Substitutions in an antibody Fv against Protein CutA

The target is Protein CutA from Aphidini: MYKCGIHSIVHVTAPSIEFAKSLARGIITKDLAACVNLIPNVTSIYKWKGEVTEDSEILMIIKTRTSRIEDLTNYVKSAHPYEVCEVISTKIENGNIPYLKWISECVPETSEDLVIDANKTDLSETKK

The starting Fv, with heavy (HC) and light (LC) chains each numbered sequentially: VH: EVQLVESGGGLVQPGGSLKLSCAASGFTFSSDQMNWVRQAPGKGLEWVARIELKTYGYDTYYADSVKDRFTISRDDSKNTAYLQMNNLKTEDTAVYYCARHDIDDNANVFYWGQGTLVTVSS VL: QTVVTQEPSLTVSPGGTVTLTCGSSTGPVGDGYSVNWVQQKPGQAPRGLIGSVSYLASGTPARFSGSLLGGKAALTLSGVQPEDEAEYYCLLVGVESAVFGGGTKLTVL

In silico complex, binder last:
């Protein structure tokens, strides 16, 4: 039985497809996530500074380890164009076990593991 | 108090090499991105290089004008960033600043050293 | 190659209000960059004023504010003081790059 909450889905909204692709590539190459989906044509309606505002955005759906969300959040914040960017998450309750194991294989549990794995990943391209 | 102190500048001939150092204190060095920025005499600021935290693999990025000639690095145990400059050209003459990009909070503000002068001249 | 454009110079009277702008050749600034503003007085090192579009650095006077305006970044000074005479750079921070604008020389007369 799958342990609920080892993996998470993270939502990030982005102002353009070009930025979203650039950020997604950074996230993947740094082993902060296993996969990023980009969903275009999102209409966001919300209040901002007292005004109802409507934006066209890109929704990024990110699959990663729950233990890496803080690192991922800080990475996104460092590059994101917005004053207050959306980075929110929910735990994965259940799913296809081989896919969930693949997330764990792509994403180390710690930042120290990230450095070690980056050196080894340059030499072992086995799962593509 | 946050301090960034650059050193290693000086006069060098074209084709030569120099290594700049940036000694940091007063903050958690390992939690911040480090950058080098230069300013040629009478000119504006030009971003040169960035090195990321250990968390993000110490990945490095460079301006096109210095790519393959300059290497940024860091030693977190010494709270020091470095810029190795090879194959120097006269257009590399500038004051070189190190700059800390604080990415741990919402502000993401840059903090600057006082700079070190590099003069590339025969 | 991204070109970042700022007004080369602006003049304002003491107590007046001025807005400096920062645009990108690749499109609206808010579509791809985290915006920083940097002040440099003659003979001095640069000083960070604003990060993440609008967040004041510690020690930045409240008369400074940052925003996005019409696809550009904007730095507004309200109630300008003589000591605000300086060069102001915008810095557009991307995922794998950063680019300075050419700088705006602000003269306070």

Every structure and binding outcome described here is computed, not measured.

1. Problem: LC Asp31 rests against target Ser16 and hydrogen-bonds to it through the backbone, while LC Ser52 grazes target Glu83. What happens with leucine in place of Asp31 and histidine in place of Ser52? Solution: The variant is much less likely to bind, by the model, so the starting design remains the parent sequence. No reliable complex emerges, and the two effects cannot be separated.

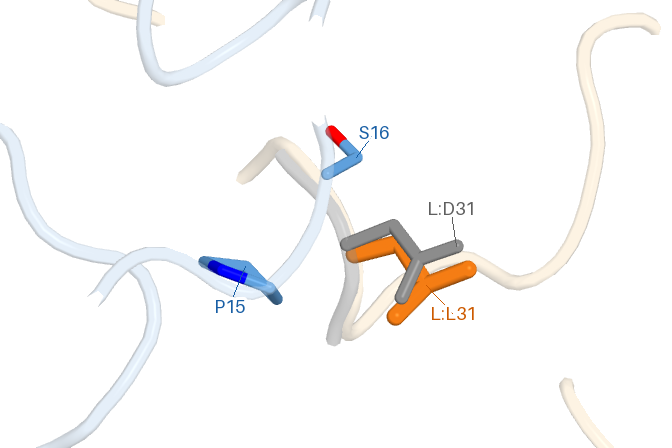
Leucine (orange) in place of LC Asp31 (gray), with target Pro15 and Ser16 (blue). These views use one predicted model apiece and draw its polar contacts as dashes; the text follows the consensus of the predictions, so the two can differ.

2. Problem: LC Ser54 hydrogen-bonds to target Glu83. How does aspartate in its place fare, with phenylalanine in place of LC Asp31 beside target Ser16? Solution: This is a far poorer predicted binder, with no dependable pose. The aspartate may repel Glu83, or the ring may crowd Ser16.

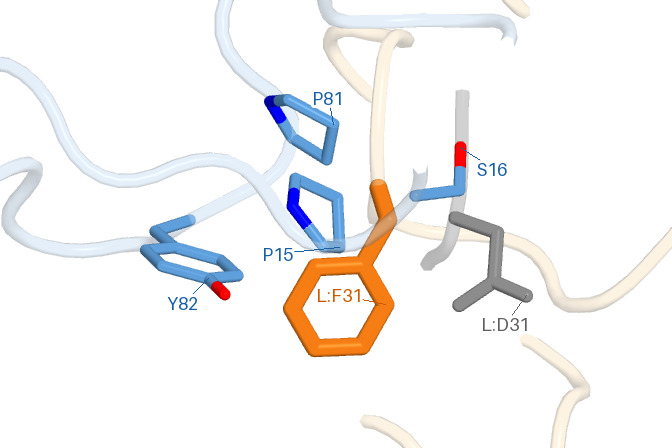
Phenylalanine in place of LC Asp31, overlaid on the parent pose near target Pro15, Ser16, Pro81 and Tyr82.

3. Problem: HC Asn108 hydrogen-bonds to the backbone of target Lys77. What follows from tyrosine in its place, plus methionine in place of LC Asp31 at target Ser16? Solution: Binding becomes much less likely, by the model, which cannot place the Fv with confidence. Both substitutions trade a short polar group for bulk, and either could be responsible.

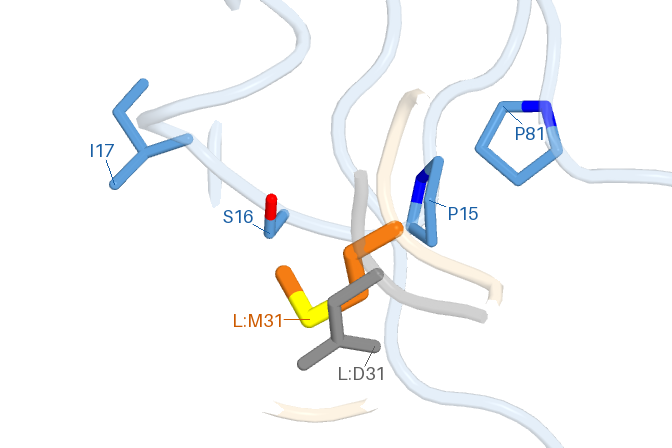
Methionine in place of LC Asp31, overlaid on the parent pose near target Pro15, Ser16, Ile17 and Pro81.

4. Problem: What does lysine in place of LC Ser54, a hydrogen-bond partner of target Glu83, do alone? Solution: It gives a far poorer predicted binder whose pose is uncertain. Although the charges are complementary, this site probably suits a short hydroxyl side chain better than a long cation.

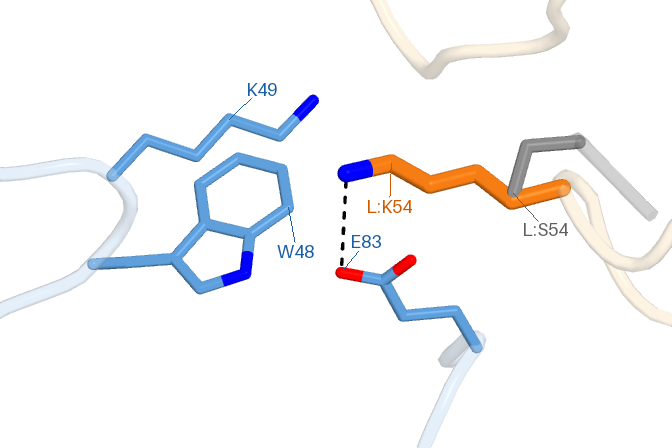
Lysine in place of LC Ser54, with target Trp48, Lys49 and Glu83.

5. Problem: HC Thr55 lies against target Asp71, and LC Asp31 against target Ser16. What about serine in place of Thr55 and glycine in place of Asp31? Solution: By the model, this Fv is far less likely to bind and has no settled position. Both substitutions remove atoms and could loosen their loops.

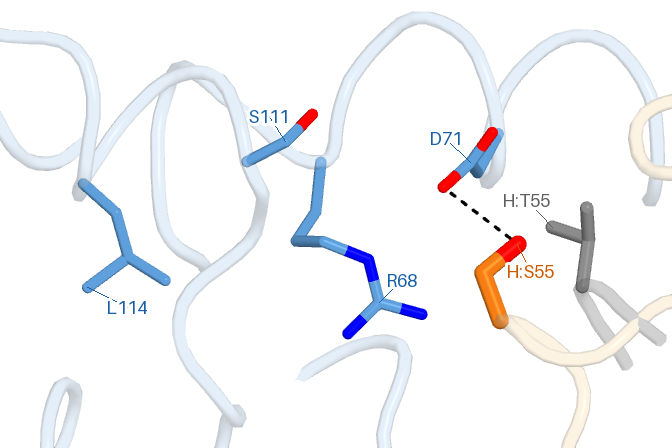
Serine in place of HC Thr55, with target Arg68, Asp71, Ser111 and Leu114.

6. Problem: How does leucine in place of HC Thr55, next to target Asp71, fare by itself? Solution: The result is a poorer predicted binder, without a trustworthy pose. Leucine branches farther from the backbone than threonine, a shape that may fit less well.

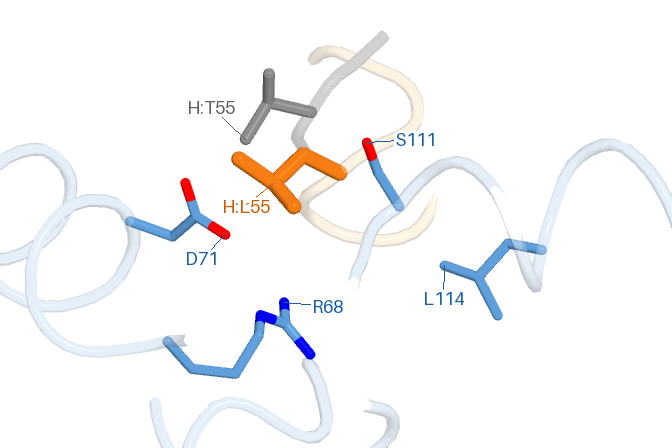
Leucine in place of HC Thr55, with target Arg68, Asp71, Ser111 and Leu114.

7. Problem: HC His101 brushes target Ser78, while LC Tyr55 leans on target Glu83 and hydrogen-bonds to its backbone. What comes of serine in place of His101 and leucine in place of Tyr55? Solution: The pair makes a much poorer predicted binder. No clear pose shows why, though leucine's side chain cannot supply tyrosine's hydrogen bond.

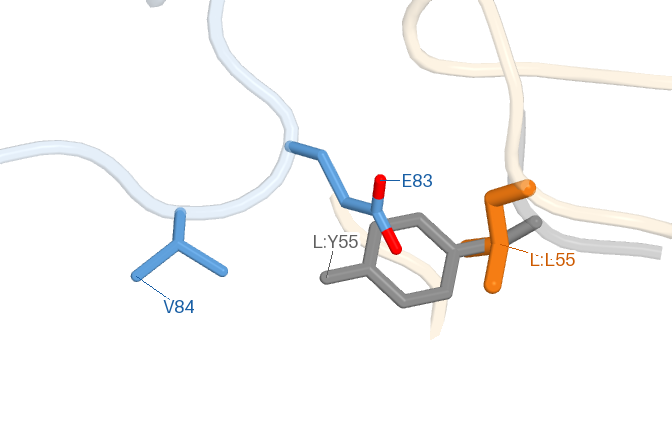
Leucine in place of LC Tyr55, with target Glu83 and Val84.

8. Problem: HC Gly57 has no consistent contact with the target. What does lysine in its place do? Solution: The variant is much more likely to bind, by the model, and becomes the parent sequence. Lys57 lies along target Lys30 and forms a salt bridge with target Asp31. Reaching a previously unused carboxylate probably explains the gain.

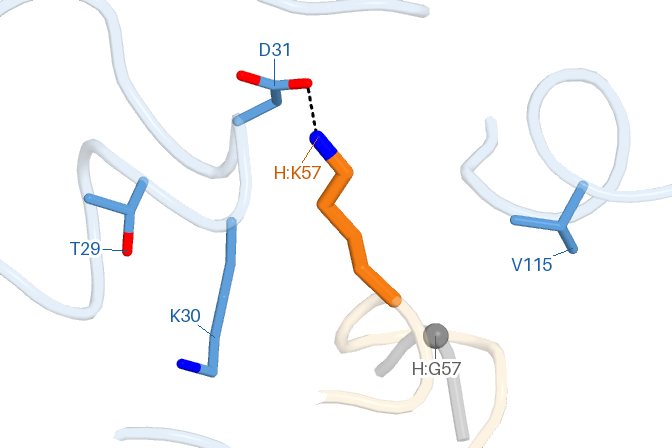
Lysine in place of HC Gly57, with target Thr29, Lys30, Asp31 and Val115.

9. Problem: HC Asp59 forms a salt bridge with target Lys30, and LC Ser54 hydrogen-bonds to target Glu83. What about lysine in place of Asp59 and arginine in place of Ser54? Solution: This trial yields a far poorer predicted binder that cannot be placed reliably. The reversed charge may repel Lys30, and arginine may be too long for serine's site.

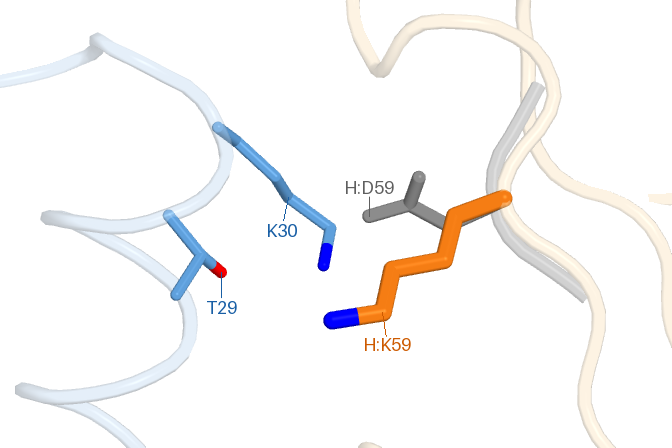
Lysine in place of HC Asp59, overlaid on the parent pose near target Thr29 and Lys30.

10. Problem: HC Thr55 now touches target Asp71 and Ser111, and LC Val53 touches target Glu83. What is the effect of isoleucine in place of Thr55 and leucine in place of Val53? Solution: Together they make a better predicted binder, and both enter the parent sequence. Each keeps the same partners, so the contacts do not reveal which helps.

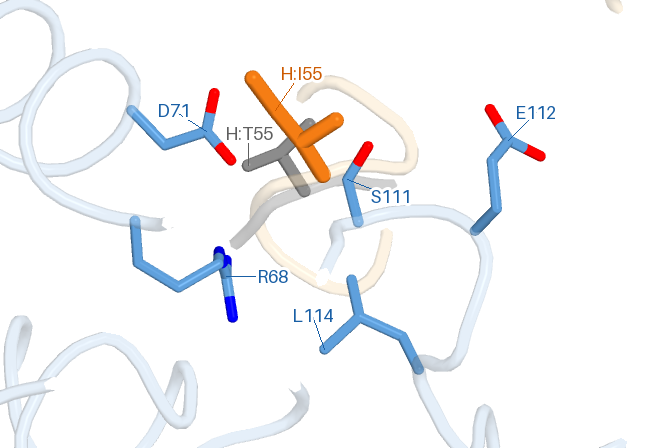
Isoleucine in place of HC Thr55, with target Arg68, Asp71, Ser111, Glu112 and Leu114.

11. Problem: HC Ile55 sits against target Asp71 and Ser111. What if threonine returns in its place? Solution: Binding is about as likely as before, by the model, and the parent sequence keeps isoleucine. Threonine touches Asp71 but not Ser111. Both side chains branch at the beta carbon, so shape may matter more here than polarity.

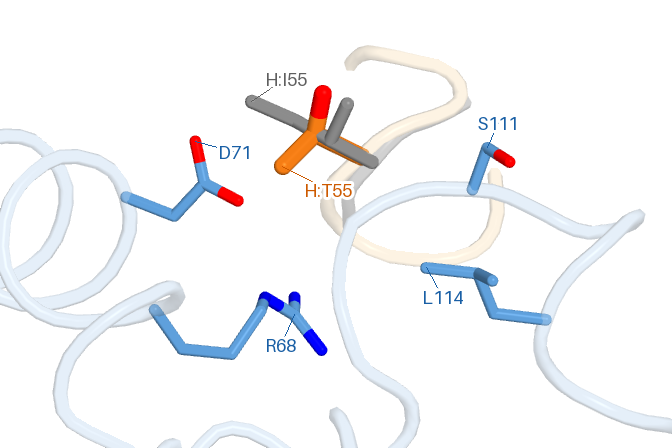
Threonine in place of HC Ile55, with target Arg68, Asp71, Ser111 and Leu114.

12. Problem: LC Val95 nestles against target Phe19, Ser22 and Leu23, and LC Asp31 meets target Ser16. How do isoleucine in place of Val95 and glycine in place of Asp31 fare? Solution: They give a much poorer predicted binder. Isoleucine keeps valine's partners, while glycine retains only the backbone hydrogen bond. Elsewhere, HC Asn108 loses its bond to target Lys77, and LC Leu53 and Ser54 no longer press against target Glu83, suggesting that one or both substitutions shift the Fv.

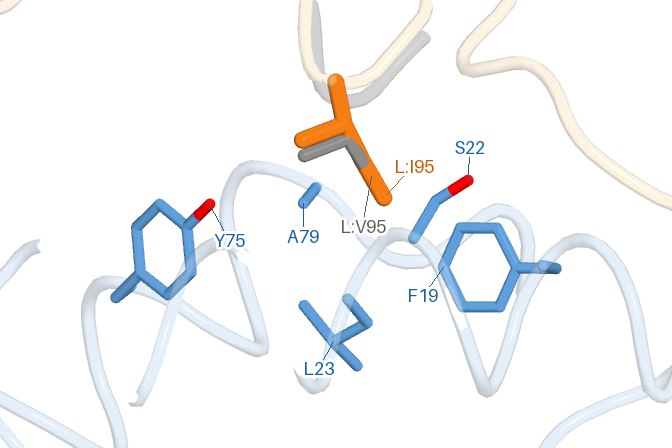
Isoleucine in place of LC Val95, with target Phe19, Ser22, Leu23, Tyr75 and Ala79.

13. Problem: HC Asn106 just reaches target Lys77, and LC Leu53 rests on target Glu83. What happens with aspartate in place of Asn106 and threonine in place of Leu53? Solution: The model finds binding far less likely. Asp106 has no lasting contact, Thr53 only skims target Pro81 and Glu83, and LC Ser54 loses its close fit against Glu83. Looser packing there is a plausible cause, though the aspartate may contribute.

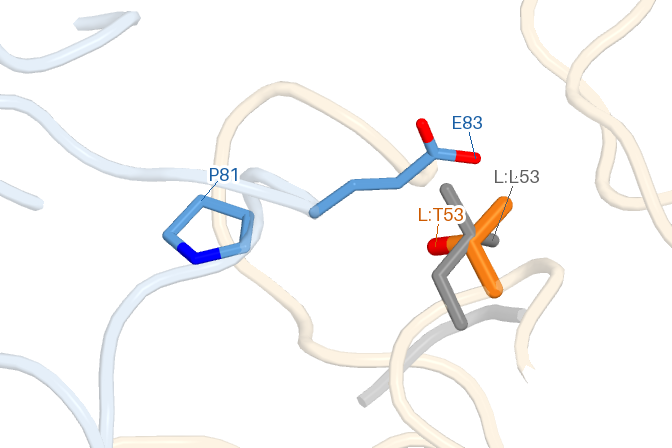
Threonine in place of LC Leu53, with target Pro81 and Glu83.

14. Problem: What does valine in place of LC Leu53, against target Glu83, do alone? Solution: It makes a poorer predicted binder, so leucine stays. Valine still touches Glu83, but leucine's longer reach may give a snugger fit. Together with trial 11, this points to leucine as the source of the gain in trial 10.

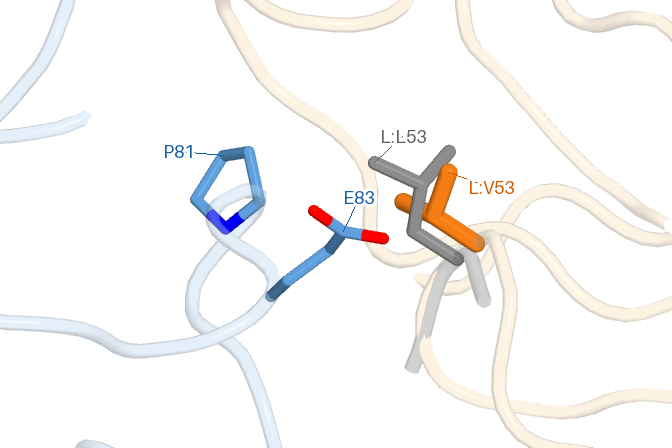
Valine in place of LC Leu53, with target Pro81 and Glu83.

15. Problem: HC Tyr56 lies among target Lys30, Leu32, Asp71 and Tyr75, hydrogen-bonding to the backbones of Asp71 and Tyr75. LC Gly32 grazes target Phe19 and Pro81. What follows from arginine in place of Tyr56 and tryptophan in place of Gly32? Solution: The variant is much less likely to bind, by the model, and its pose is unresolved. Arginine may fail to fill the ring's niche, or tryptophan may lack room.

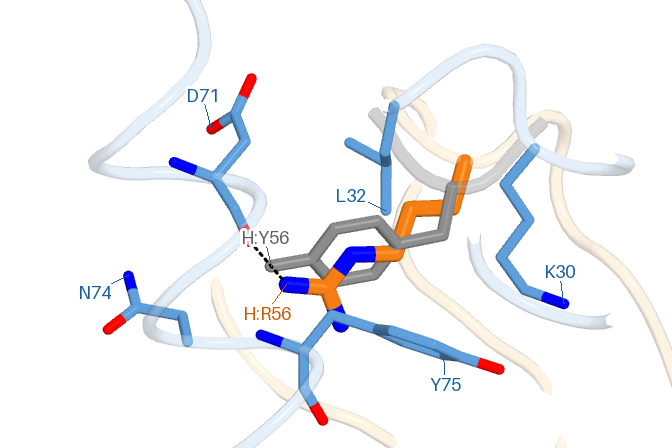
Arginine in place of HC Tyr56, with target Lys30, Leu32, Asp71, Asn74 and Tyr75.

16. Problem: HC Gln33 lightly touches target Ser78, and HC Ile55 contacts target Asp71 and Ser111. What about phenylalanine in place of Gln33 and threonine in place of Ile55? Solution: This is a better predicted binder and becomes the parent sequence. Phe33 settles against Ser78, and Thr55 hydrogen-bonds to target Arg68 and Asp71. HC Glu52 regains a salt bridge to target Lys30 and LC Ser34 meets target Ala79, while HC Asp59 fits less closely against Lys30. Threonine alone is neutral in trial 11, so phenylalanine probably drives the gain, perhaps by filling space over Ser78.

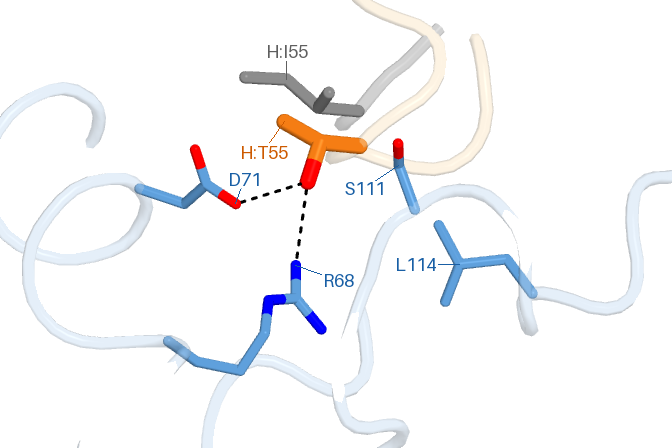
Threonine in place of HC Ile55, with target Arg68, Asp71, Ser111 and Leu114.

17. Problem: LC Tyr33 skims target Ala79 and Pro81, and LC Ser54 hydrogen-bonds to target Glu83. How do leucine in place of Tyr33 and alanine in place of Ser54 fare? Solution: A far poorer predicted binder results, and the parent sequence stands. Leu33 only brushes Pro81, and Ala54 hardly reaches Glu83. HC Asn108 gains contact with target Ser78, but HC Asn106 loses a hydrogen bond to target Lys77, and LC Ser34 and Leu53 ease away from Ala79 and Glu83, respectively. The missing serine hydroxyl is a likely factor, though neither substitution is tested alone.

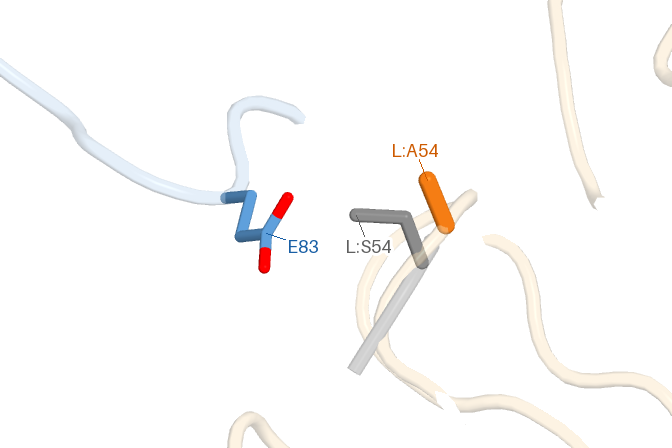
Alanine in place of LC Ser54, with target Glu83.

The best design comes from trial 16 and is a far better predicted binder than the start, from which it differs by HC Phe33, HC Lys57 and LC Leu53: VH: EVQLVESGGGLVQPGGSLKLSCAASGFTFSSDFMNWVRQAPGKGLEWVARIELKTYKYDTYYADSVKDRFTISRDDSKNTAYLQMNNLKTEDTAVYYCARHDIDDNANVFYWGQGTLVTVSS VL: QTVVTQEPSLTVSPGGTVTLTCGSSTGPVGDGYSVNWVQQKPGQAPRGLIGSLSYLASGTPARFSGSLLGGKAALTLSGVQPEDEAEYYCLLVGVESAVFGGGTKLTVL

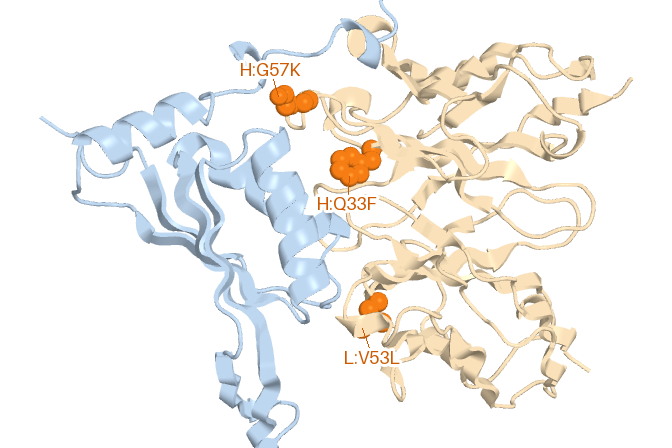
The final complex, with the target pale blue, the binder pale orange and the side chains that differ from the start as orange spheres.

Against CutA, the predictions favor matched charges around target Lys30 and Asp31. Lysine at HC 57 has the clearest support, and the acids at HC 52 and 59 pair with Lys30. Along the target helix from Arg68 to Ala79, they favor a beta-branched residue at HC 55 and phenylalanine at HC 33, alongside the ring of HC Tyr56 and the amides of HC Asn106 and Asn108.

Around target Glu83, the favored set is leucine at LC 53, a small hydrogen-bonding serine at LC 54 and tyrosine at LC 55. LC Asp31 meets target Ser16, and the nonpolar LC Val95 covers target Phe19 and Leu23.

Single substitutions argue against lysine at LC 54, leucine at HC 55 and the shorter valine at LC 53. The predictions also disfavor replacing LC Asp31, reversing the charge of HC Asp59 or removing the interface tyrosines tested, although that evidence comes only from paired substitutions.